Interviewer: The target is a 5-formyltetrahydrofolate cyclo-ligase from Cytophagales: MNKSALRKAYLEKRLLLTDDEVAVKSKAIKELLFSRLMMHRYDRVHCYLPVKERNEVDTSYILDTLHADFPVSVYVPKIEPDGILTHHLYEKDTPLELNRWNVPEPVNEGVSSEAFFKTEDDILVIAPLLAYDKSGNRIGYGKGYYDRFLSLKTENTLIVGLSFFEPEEHIPDAEETDVPLDYVFTAGRIWGF

The starting nanobody is: QVQLQESGGGLVQAGGSLRLSCAASGTTFSNQLTGWYRQAPGKERELVAGIGASGDILYADSVKGRFTISRDNAKNTVYLQMNSLKPEDTAVYYCAVYKIDYDSDYYVYIYWGQGTQVTVSS

Computed backbone of the complex, before any changes:
């Protein structure tokens, strides 16, 4: 099955989850993440805001825990019109606006991917995905935003994914320029690559 | 305007069978993600079965081997064949169709039927 077919299949499978299933599984993913990562060792945590209509893992449980319990700097992405990510410091009171798709976006000024990675800081990146394999390859929404962003990562960067599902054995069509995940957290298990 | 009409619910004794139908107007079931959901009194709505655009099928663990989802593109209808019914299958059953716009940042529309009652007596 090629990447396009996998994107459609995994999005469809995810969309069939009910709101309760998403909430229960997302809480379990958050609990496993914080029990297995020493979160206070990171200076920066980059995490996406969840898109509810896509039934993404509800990262609000992760973001709320970071704000309540950890002195880390939290960043969220915004997709600019040219397909480039900007990265925005996200605090408890950071104002958000809904875009035309009812997706919350930060209204504060962000930084480029280059500026974000120009640091000696320890960085955790929580990357979105639809599917992944046993080698740490991921399938996103097909625009390459995170591959371009993560191409600039430092040696002090850990890249993790979150998923409701187990990995594929092998994703065909993997590119040399694709940036693999270090781990994926599911509701009951951690996958390492 | 998308409209979904469920039919085929009713009262049946435990061990019996029912076949639910969902007919669509204003859209087609071909190439569309479709699901059957149920909601028992005092419980949250749960997935029963789904059929994807390419025909991939998913069942809830509680109904595997007893229920069968199918799609008839010529009749623009999705079915749920329910065999070996149990009292715990008693619920309102809902048909849903998902329209996914992959070109508009993966925007999803969900259309629901009105529901059909299934009651399984012991």
């Amino acid at each position: 099955m090629n990447k396009s077919a996998l994107r459609k299949a995994y999005l469809e499978k995810r969309l069939l989850l009910t709101d309760d299933e998403v909430a229960v599984k997302s809480k379990a993913i958050k609990e496993l993440l914080f029990s297995r990562l020493m979160m206070h060792r990171y200076d920066r945590v980059h995490c996406y805001l969840p898109v509810k209509e896509r039934n993404e893992v509800d990262t609000s449980y992760i973001l709320d825990t970071l704000h309540a319990d950890f002195p880390v700097s939290v960043y969220v992405p915004k997709i600019e019109p040219d397909g480039i990510l900007t990265h925005h410091l996200y605090e408890k009171d950071t104002p958000l606006e809904l875009n035309r798709w009812n997706v919350p976006e930060p209204v504060n000024e962000g930084v480029s991917s280059e500026a974000f990675f120009k640091t000696e800081d320890d960085i955790l990146v929580i990357a979105p995905l639809l599917a992944y394999d046993k080698s740490g390859n991921r399938i996103g929404y097909g625009k390459g935003y995170y591959d371009r962003f993560l191409s600039l990562k430092t040696e002090n960067t850990l890249i993790v994914g979150l998923s409701f599902f187990e990995p594929e054995e092998h994703i065909p069509d993997a590119e040399e320029t694709d940036v693999p995940l270090d781990y994926v957290f599911t509701a009951g298990r951690i996958w390492g690559f | 305007q998308v409209q979904l009409q469920e039919s085929g619910g009713g009262l049946v004794q435990a061990g019996g069978s029912l076949r639910l139908s969902c007919a669509a107007s204003g859209t087609t079931f071909s190439n569309q993600l479709t699901g059957w959901y149920r909601q028992a009194p005092g419980k949250e709505r749960e997935l029963v079965a789904g059929i994807g655009a390419s025909g991939d099928i998913l069942y809830a663990d509680s109904v595997k081997g007893r229920f069968t989802i199918s799609r008839d593109n010529a009749k623009n209808t999705v079915y749920l064949q329910m065999n070996s019914l149990k009292p715990e299958d008693t619920a309102v059953y809902y048909c849903a169709v998902y329209k996914i716009d992959y070109d508009s940042d993966y925007y999803v529309y969900i259309y629901w039927g009105q529901g059909t009652q299934v009651t399984v007596s012991s």

How does it sit?

Designer: Nanobody L33, Y37, L47, Y98, I100 and V108 gather around a target helix carrying L11, E12, L15 and L16. The CDR3 loop also reaches target R54, W101 and Y141. Numbering runs sequentially along each chain, without an antibody scheme. Every structure and change in binding here is predicted, not measured.

Interviewer: Round one makes L33W, Y102N, D105Y and Y107F. L33 touches target E12, L15 and L16, Y102 touches K8, D105 forms a salt bridge with R54, and both D105 and Y107 touch W101. True or false: the variant binds less tightly than its parent, the best design so far.

Designer: True, far less tightly in the prediction. The nanobody docks differently, with Y105 against target I79, W101 and Y145, and F107 against Y141 and G142. No single change can be blamed.

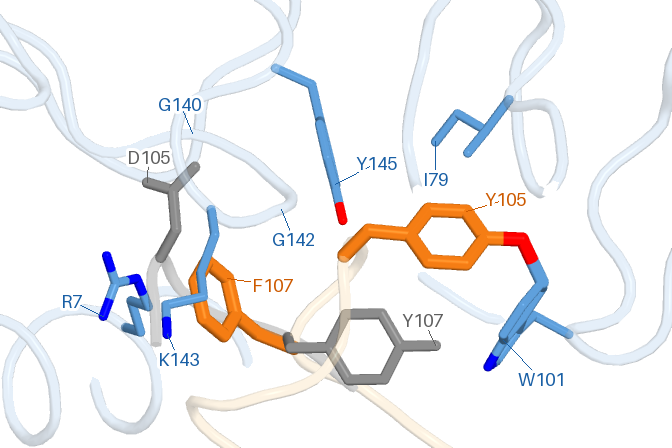
D105Y and Y107F near target W101, G142 and Y145, with old side chains overlaid in gray, new ones in orange and target residues in blue. Only one of the repeated predictions is pictured each time, with dashes for its possible hydrogen bonds; some don't hold up in repeat predictions, and the text doesn't count them.

Interviewer: Next come L33I, Y98R, D105N and Y106H. Y98 lies on target L15 and L16, while Y106 touches L11, R54 and Y141 and hydrogen-bonds to the Y141 backbone. Is this worth synthesizing for tighter binding?

Designer: No, predicted binding is far worse, and no reliable placement emerges. Disturbing several contacts together may be too much.

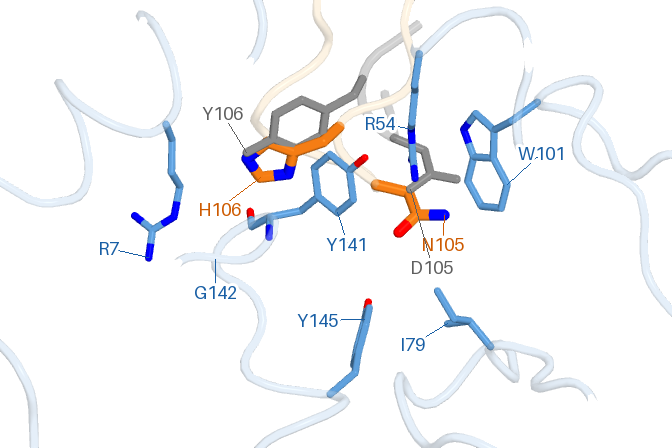
Y106H and D105N near target R54, W101 and Y141.

Interviewer: Do A53V, D56Y, S104G and Y106N help, or are they a liability? A53 hydrogen-bonds through its backbone to target E12, D56 grazes A9, and S104 touches W101.

Designer: Together they are a predicted liability. Y56 reaches target K13 and G104 bonds to K143, but N106 keeps only Y141. Losing the ring's contacts with target L11 and R54 may outweigh the gains.

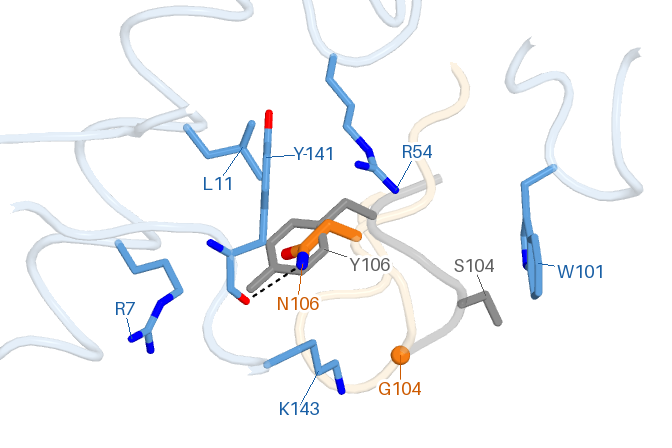
Y106N and S104G near target L11, R54, W101 and Y141.

Interviewer: Now L33M, S104G, Y106L and V108L, where V108 rests on target L15. True or false: binding weakens.

Designer: True, the predicted drop is large, with no dependable docking. Three changes offer hydrophobic side chains, which suggests greasiness alone is not enough here.

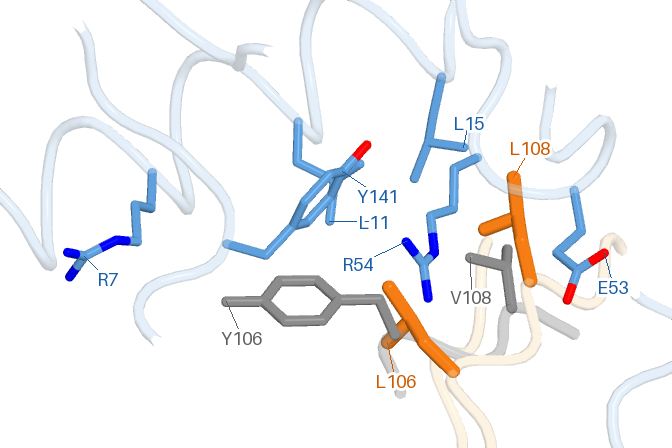
Y106L and V108L, overlaid on the parent's pose, near target L11, L15 and Y141.

Interviewer: D105G and Y107K replace the salt bridge partner of target R54 and a ring lying on W101. Worth making?

Designer: Likely yes. Predicted binding improves, and this becomes the parent. G105 keeps the backbone hydrogen bond to target R54, while K107 only brushes R100 and W101. The salt bridge appears dispensable. Glycine might let the loop settle, but the contacts don't explain the gain.

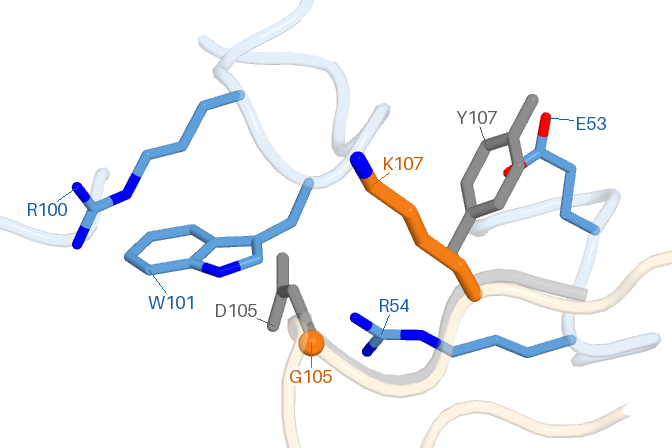
D105G and Y107K near target R54, R100 and W101.

Interviewer: L33V alone shortens the CDR1 side chain on target E12, L15 and L16. Improvement or liability?

Designer: A large liability in the model. V33 misses target L15, nanobody Y98 also loses L15, and I100 loses L11, despite some new contacts elsewhere. Leucine's reach and shape probably keep its neighbours seated on the helix.

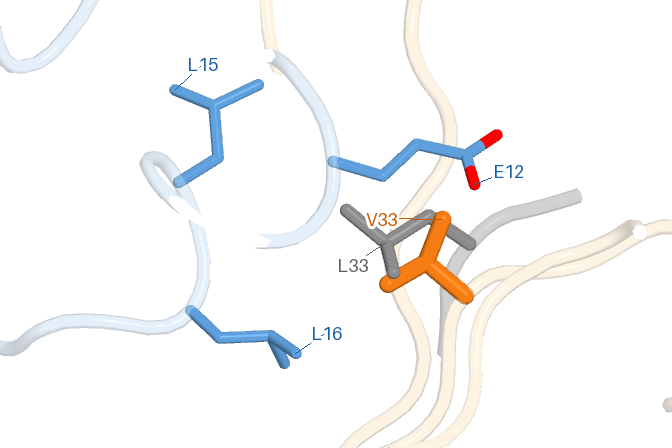
L33V beside target E12, L15 and L16.

Interviewer: Y102L replaces a ring that, in this parent, lies on target K8 and L11. True or false: it binds less tightly.

Designer: True, as predicted. L102 hardly reaches either residue. The broad ring probably covers the lysine's hydrocarbon stem and the leucine better.

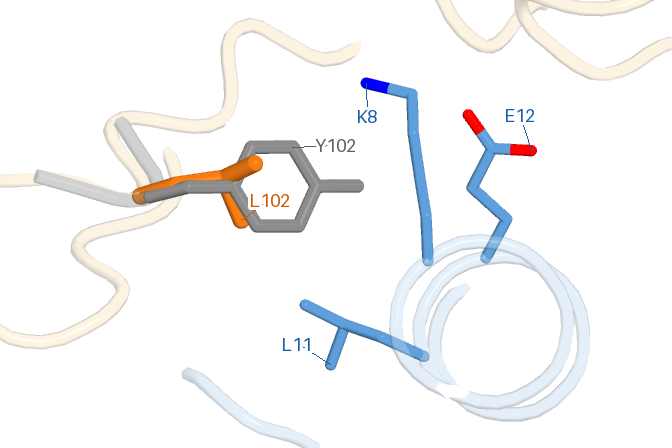
Y102L beside target K8, L11 and E12.

Interviewer: What about L33Y, T34I, G35Y and I100L? T34 and G35 skim target L16, and I100 touches L11 and L15. Worth synthesizing?

Designer: No, computed binding is far worse, and the placement is uncertain. Two added rings may crowd the helix.

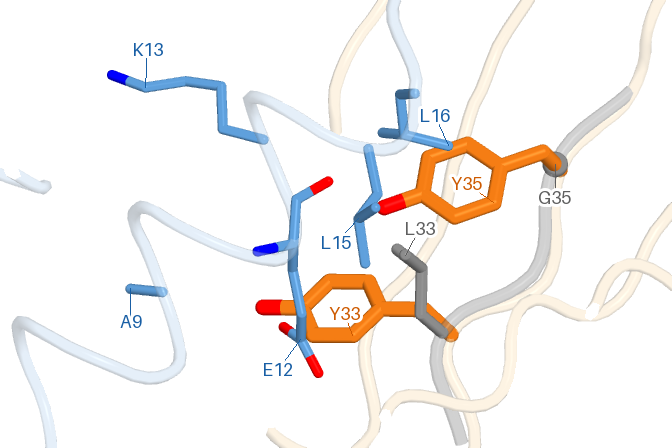
L33Y and G35Y, overlaid on the parent's pose, near target E12, L15 and L16.

Interviewer: Y106N comes alone this round, replacing the ring among target L11, R54 and Y141. Help or liability?

Designer: It is predicted to be a severe liability. N106 touches only target L11, and nanobody I100 loses its own contact there. This isolates the tyrosine's importance, which probably lies in combining broad packing with a hydrogen bond.

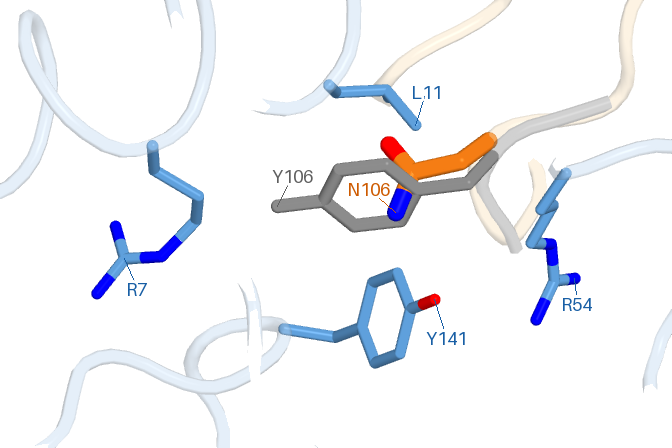
Y106N near target R7, L11, R54 and Y141.

Interviewer: L33H and G105Y alter the leucine on the target helix and the glycine bonded to target R54. True or false: the pair weakens binding.

Designer: True, and greatly, by prediction. No trustworthy pose appears. Polar histidine may suit the target's leucines poorly, though the tyrosine could contribute too.

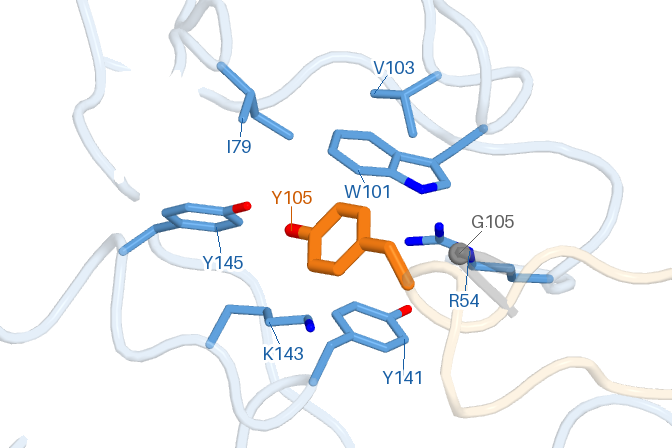
G105Y near target R54, W101 and Y145.

Interviewer: L33F and A53V enlarge two residues that meet target E12. Are they worth making?

Designer: No, the model has them binding far worse. F33 still touches target E12, L15 and L16, but V53 loses the backbone bond to E12. The added bulk may shift the fit even where contacts survive.

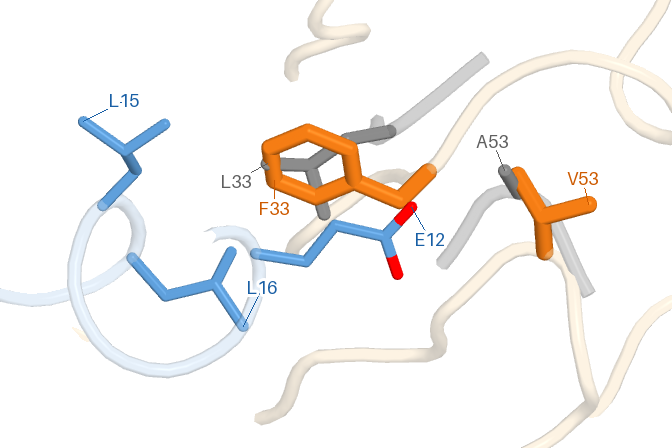
L33F and A53V beside target E12, L15 and L16.

Interviewer: I110K changes a CDR3 residue with no lasting target contact. Does it improve binding or hurt it?

Designer: It improves predicted binding and is carried forward. K110 makes no lasting contact either, so the contacts offer no explanation. Replacing a possibly exposed hydrophobic group with a charge might help.

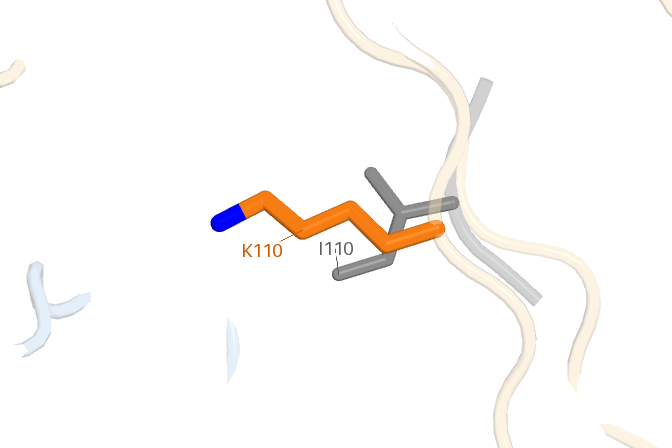
I110K, with no target residue close enough to be drawn.

Interviewer: Then G52F, A53S, Y98F and I100V. G52 grazes target E12, A53 bonds to it, Y98 rests on L15, and I100 on L11 and L15. True or false: this binds less tightly.

Designer: False, it is predicted to bind more tightly, and all four enter the parent. F52 spreads over target E12, K13 and L16, and S53 adds a second hydrogen bond to E12. F98 and V100 touch less, while nanobody K110 now reaches target E53 and V108 reaches R54. Fuller coverage of the helix by CDR2 is a plausible reason, but the credit is shared.

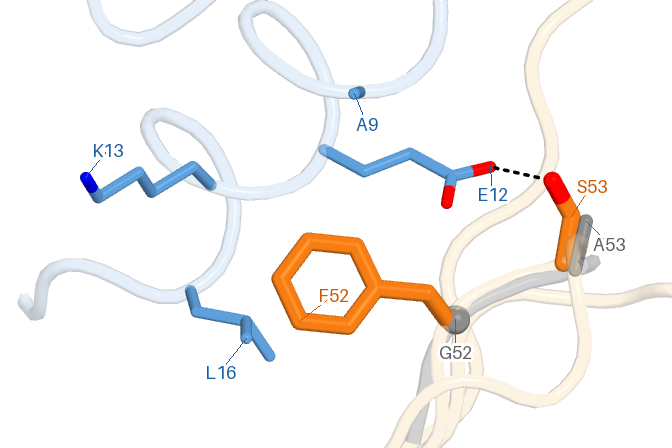
G52F and A53S beside target E12, K13 and L16.

Interviewer: Are G105L and K110H worth synthesizing? G105 bonds to target R54, and K110 bonds to N55 and the E53 backbone.

Designer: Probably not, as predicted binding is about unchanged, so the parent stays. L105 keeps the backbone bond and adds target W101 and K143, while H110 keeps E53 but loses N55. The effects may cancel, or both may be small.

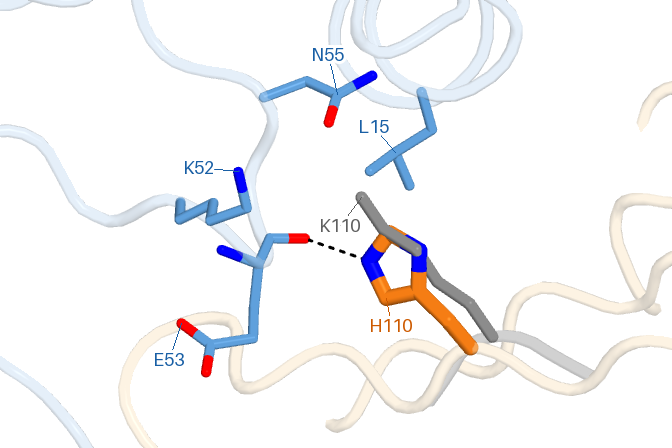
K110H near target K52, E53 and N55.

Interviewer: Next are L33N, Y102I, S104F and Y106V. S104 now bonds through its backbone to target W101, and the other three hold the helix. Improvement or liability?

Designer: A large predicted liability. The nanobody moves elsewhere, with I102 on target R36, L37 and Y183, F104 on M38, and V106 without a stable partner. Presumably too little remains to hold the original site.

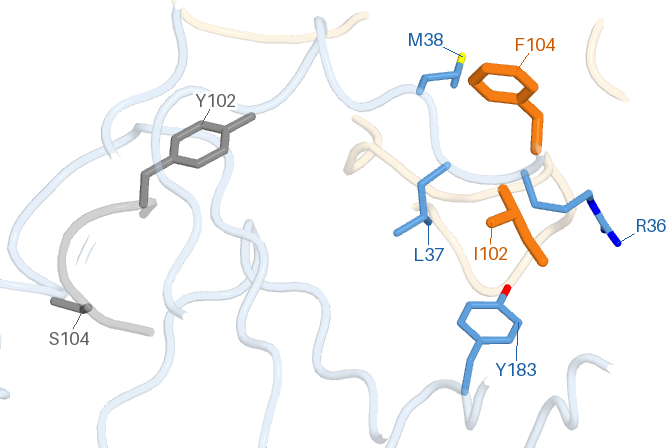
Y102I and S104F, with the old binder overlaid on the new pose, near target R36, L37, M38 and Y183.

Interviewer: Now Q32K, F98Y, V100I and K110R. Q32 has no regular partner, F98 skims target L15 and L16, V100 touches L11, and K110 holds E53 and N55. True or false: binding weakens.

Designer: False, predicted binding is roughly equal, and the parent stays. Y98 and I100 regain target L15, and R110 keeps both hydrogen bonds, but nanobody Y106 and V108 each lose a contact with R54. With these two reversions tolerated, the earlier gain more likely came from CDR2.

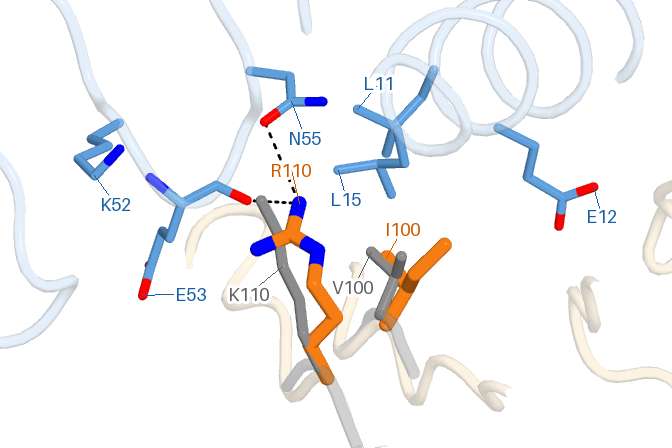
K110R and V100I near target L11, L15, E53 and N55.

Interviewer: Would you make L58P, Y102R, Y106R and V108I? L58 grazes target L16, the tyrosines share L11, and V108 touches L15, E53 and R54.

Designer: No, the variant is expected to bind worse. R102 finds no steady partner, and R106 trades target L11 and Y141 for W101. I108 picks up L11, but that apparently cannot make up for two lost rings.

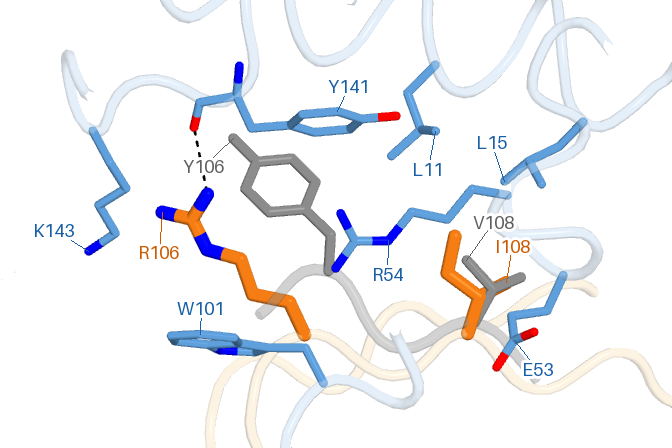
Y106R and V108I near target L11, R54, W101 and Y141.

Interviewer: F52W and Y106K change the ring on target E12, K13 and L16 and the ring among L11, R54 and Y141. Help or liability?

Designer: A major liability in the prediction. W52 keeps the same partners. K106 retains both hydrogen bonds but no longer packs against target L11 or R54. That points to the ring's packing, though tryptophan's bulk may share the blame.

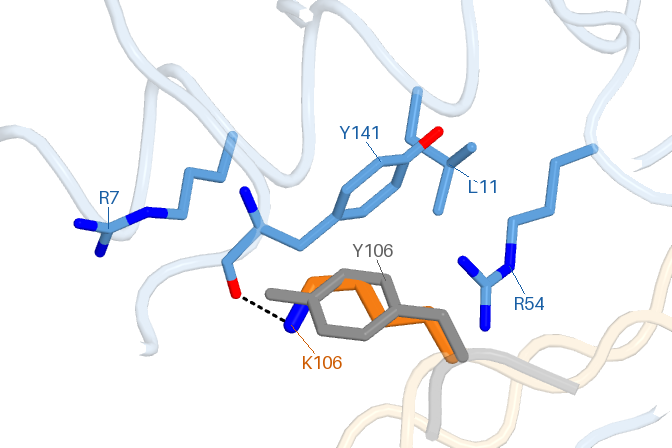
Y106K near target R7, L11, R54 and Y141.

Interviewer: Which design comes out best overall?

Designer: The one carrying G52F, A53S, Y98F, I100V, D105G, Y107K and I110K. It is predicted to bind far better than the start, with a confidently modelled interface.

Its sequence is: QVQLQESGGGLVQAGGSLRLSCAASGTTFSNQLTGWYRQAPGKERELVAGIFSSGDILYADSVKGRFTISRDNAKNTVYLQMNSLKPEDTAVYYCAVFKVDYDSGYKVYKYWGQGTQVTVSS

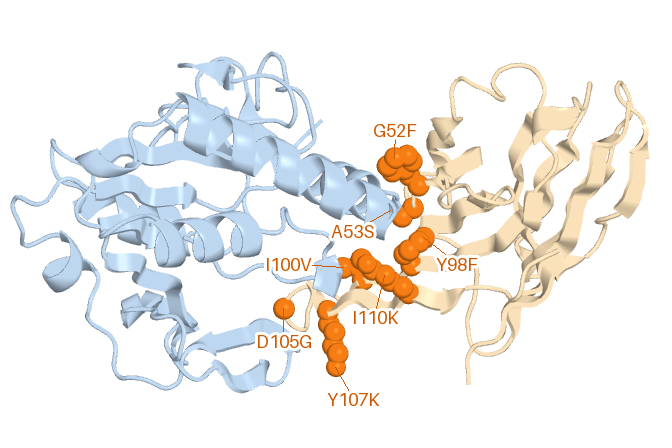
The whole final complex, with the target pale blue, the nanobody pale orange and side chains that differ from the start as orange spheres.

Interviewer: So what does this target want from a binder?

Designer: The predictions favor close, shape-matched packing on its helix from K8 to L16. That means leucine at nanobody position 33, tyrosine at 102, and tyrosine at 106 linking target L11 to R54 and Y141. Every variant replacing one of these fares worse, and each has a single change to support it. Framework Y37 and L47 also cover target L16, though neither is varied.

In CDR2 they favor phenylalanine at 52 with a small hydrogen-bonding serine at 53, supported only as part of a group. Lysine at 110 is preferred to isoleucine and can reach target E53 and N55, with arginine or histidine tolerated alongside other changes. Positions 98 and 100 accept similar aromatic and branched side chains respectively, and 105 needs no negative charge, keeping its backbone bond as glycine or leucine.

The predictions argue against resizing L33, making it polar, or giving up the rings at 102 and 106, even for a residue that keeps the hydrogen bonds.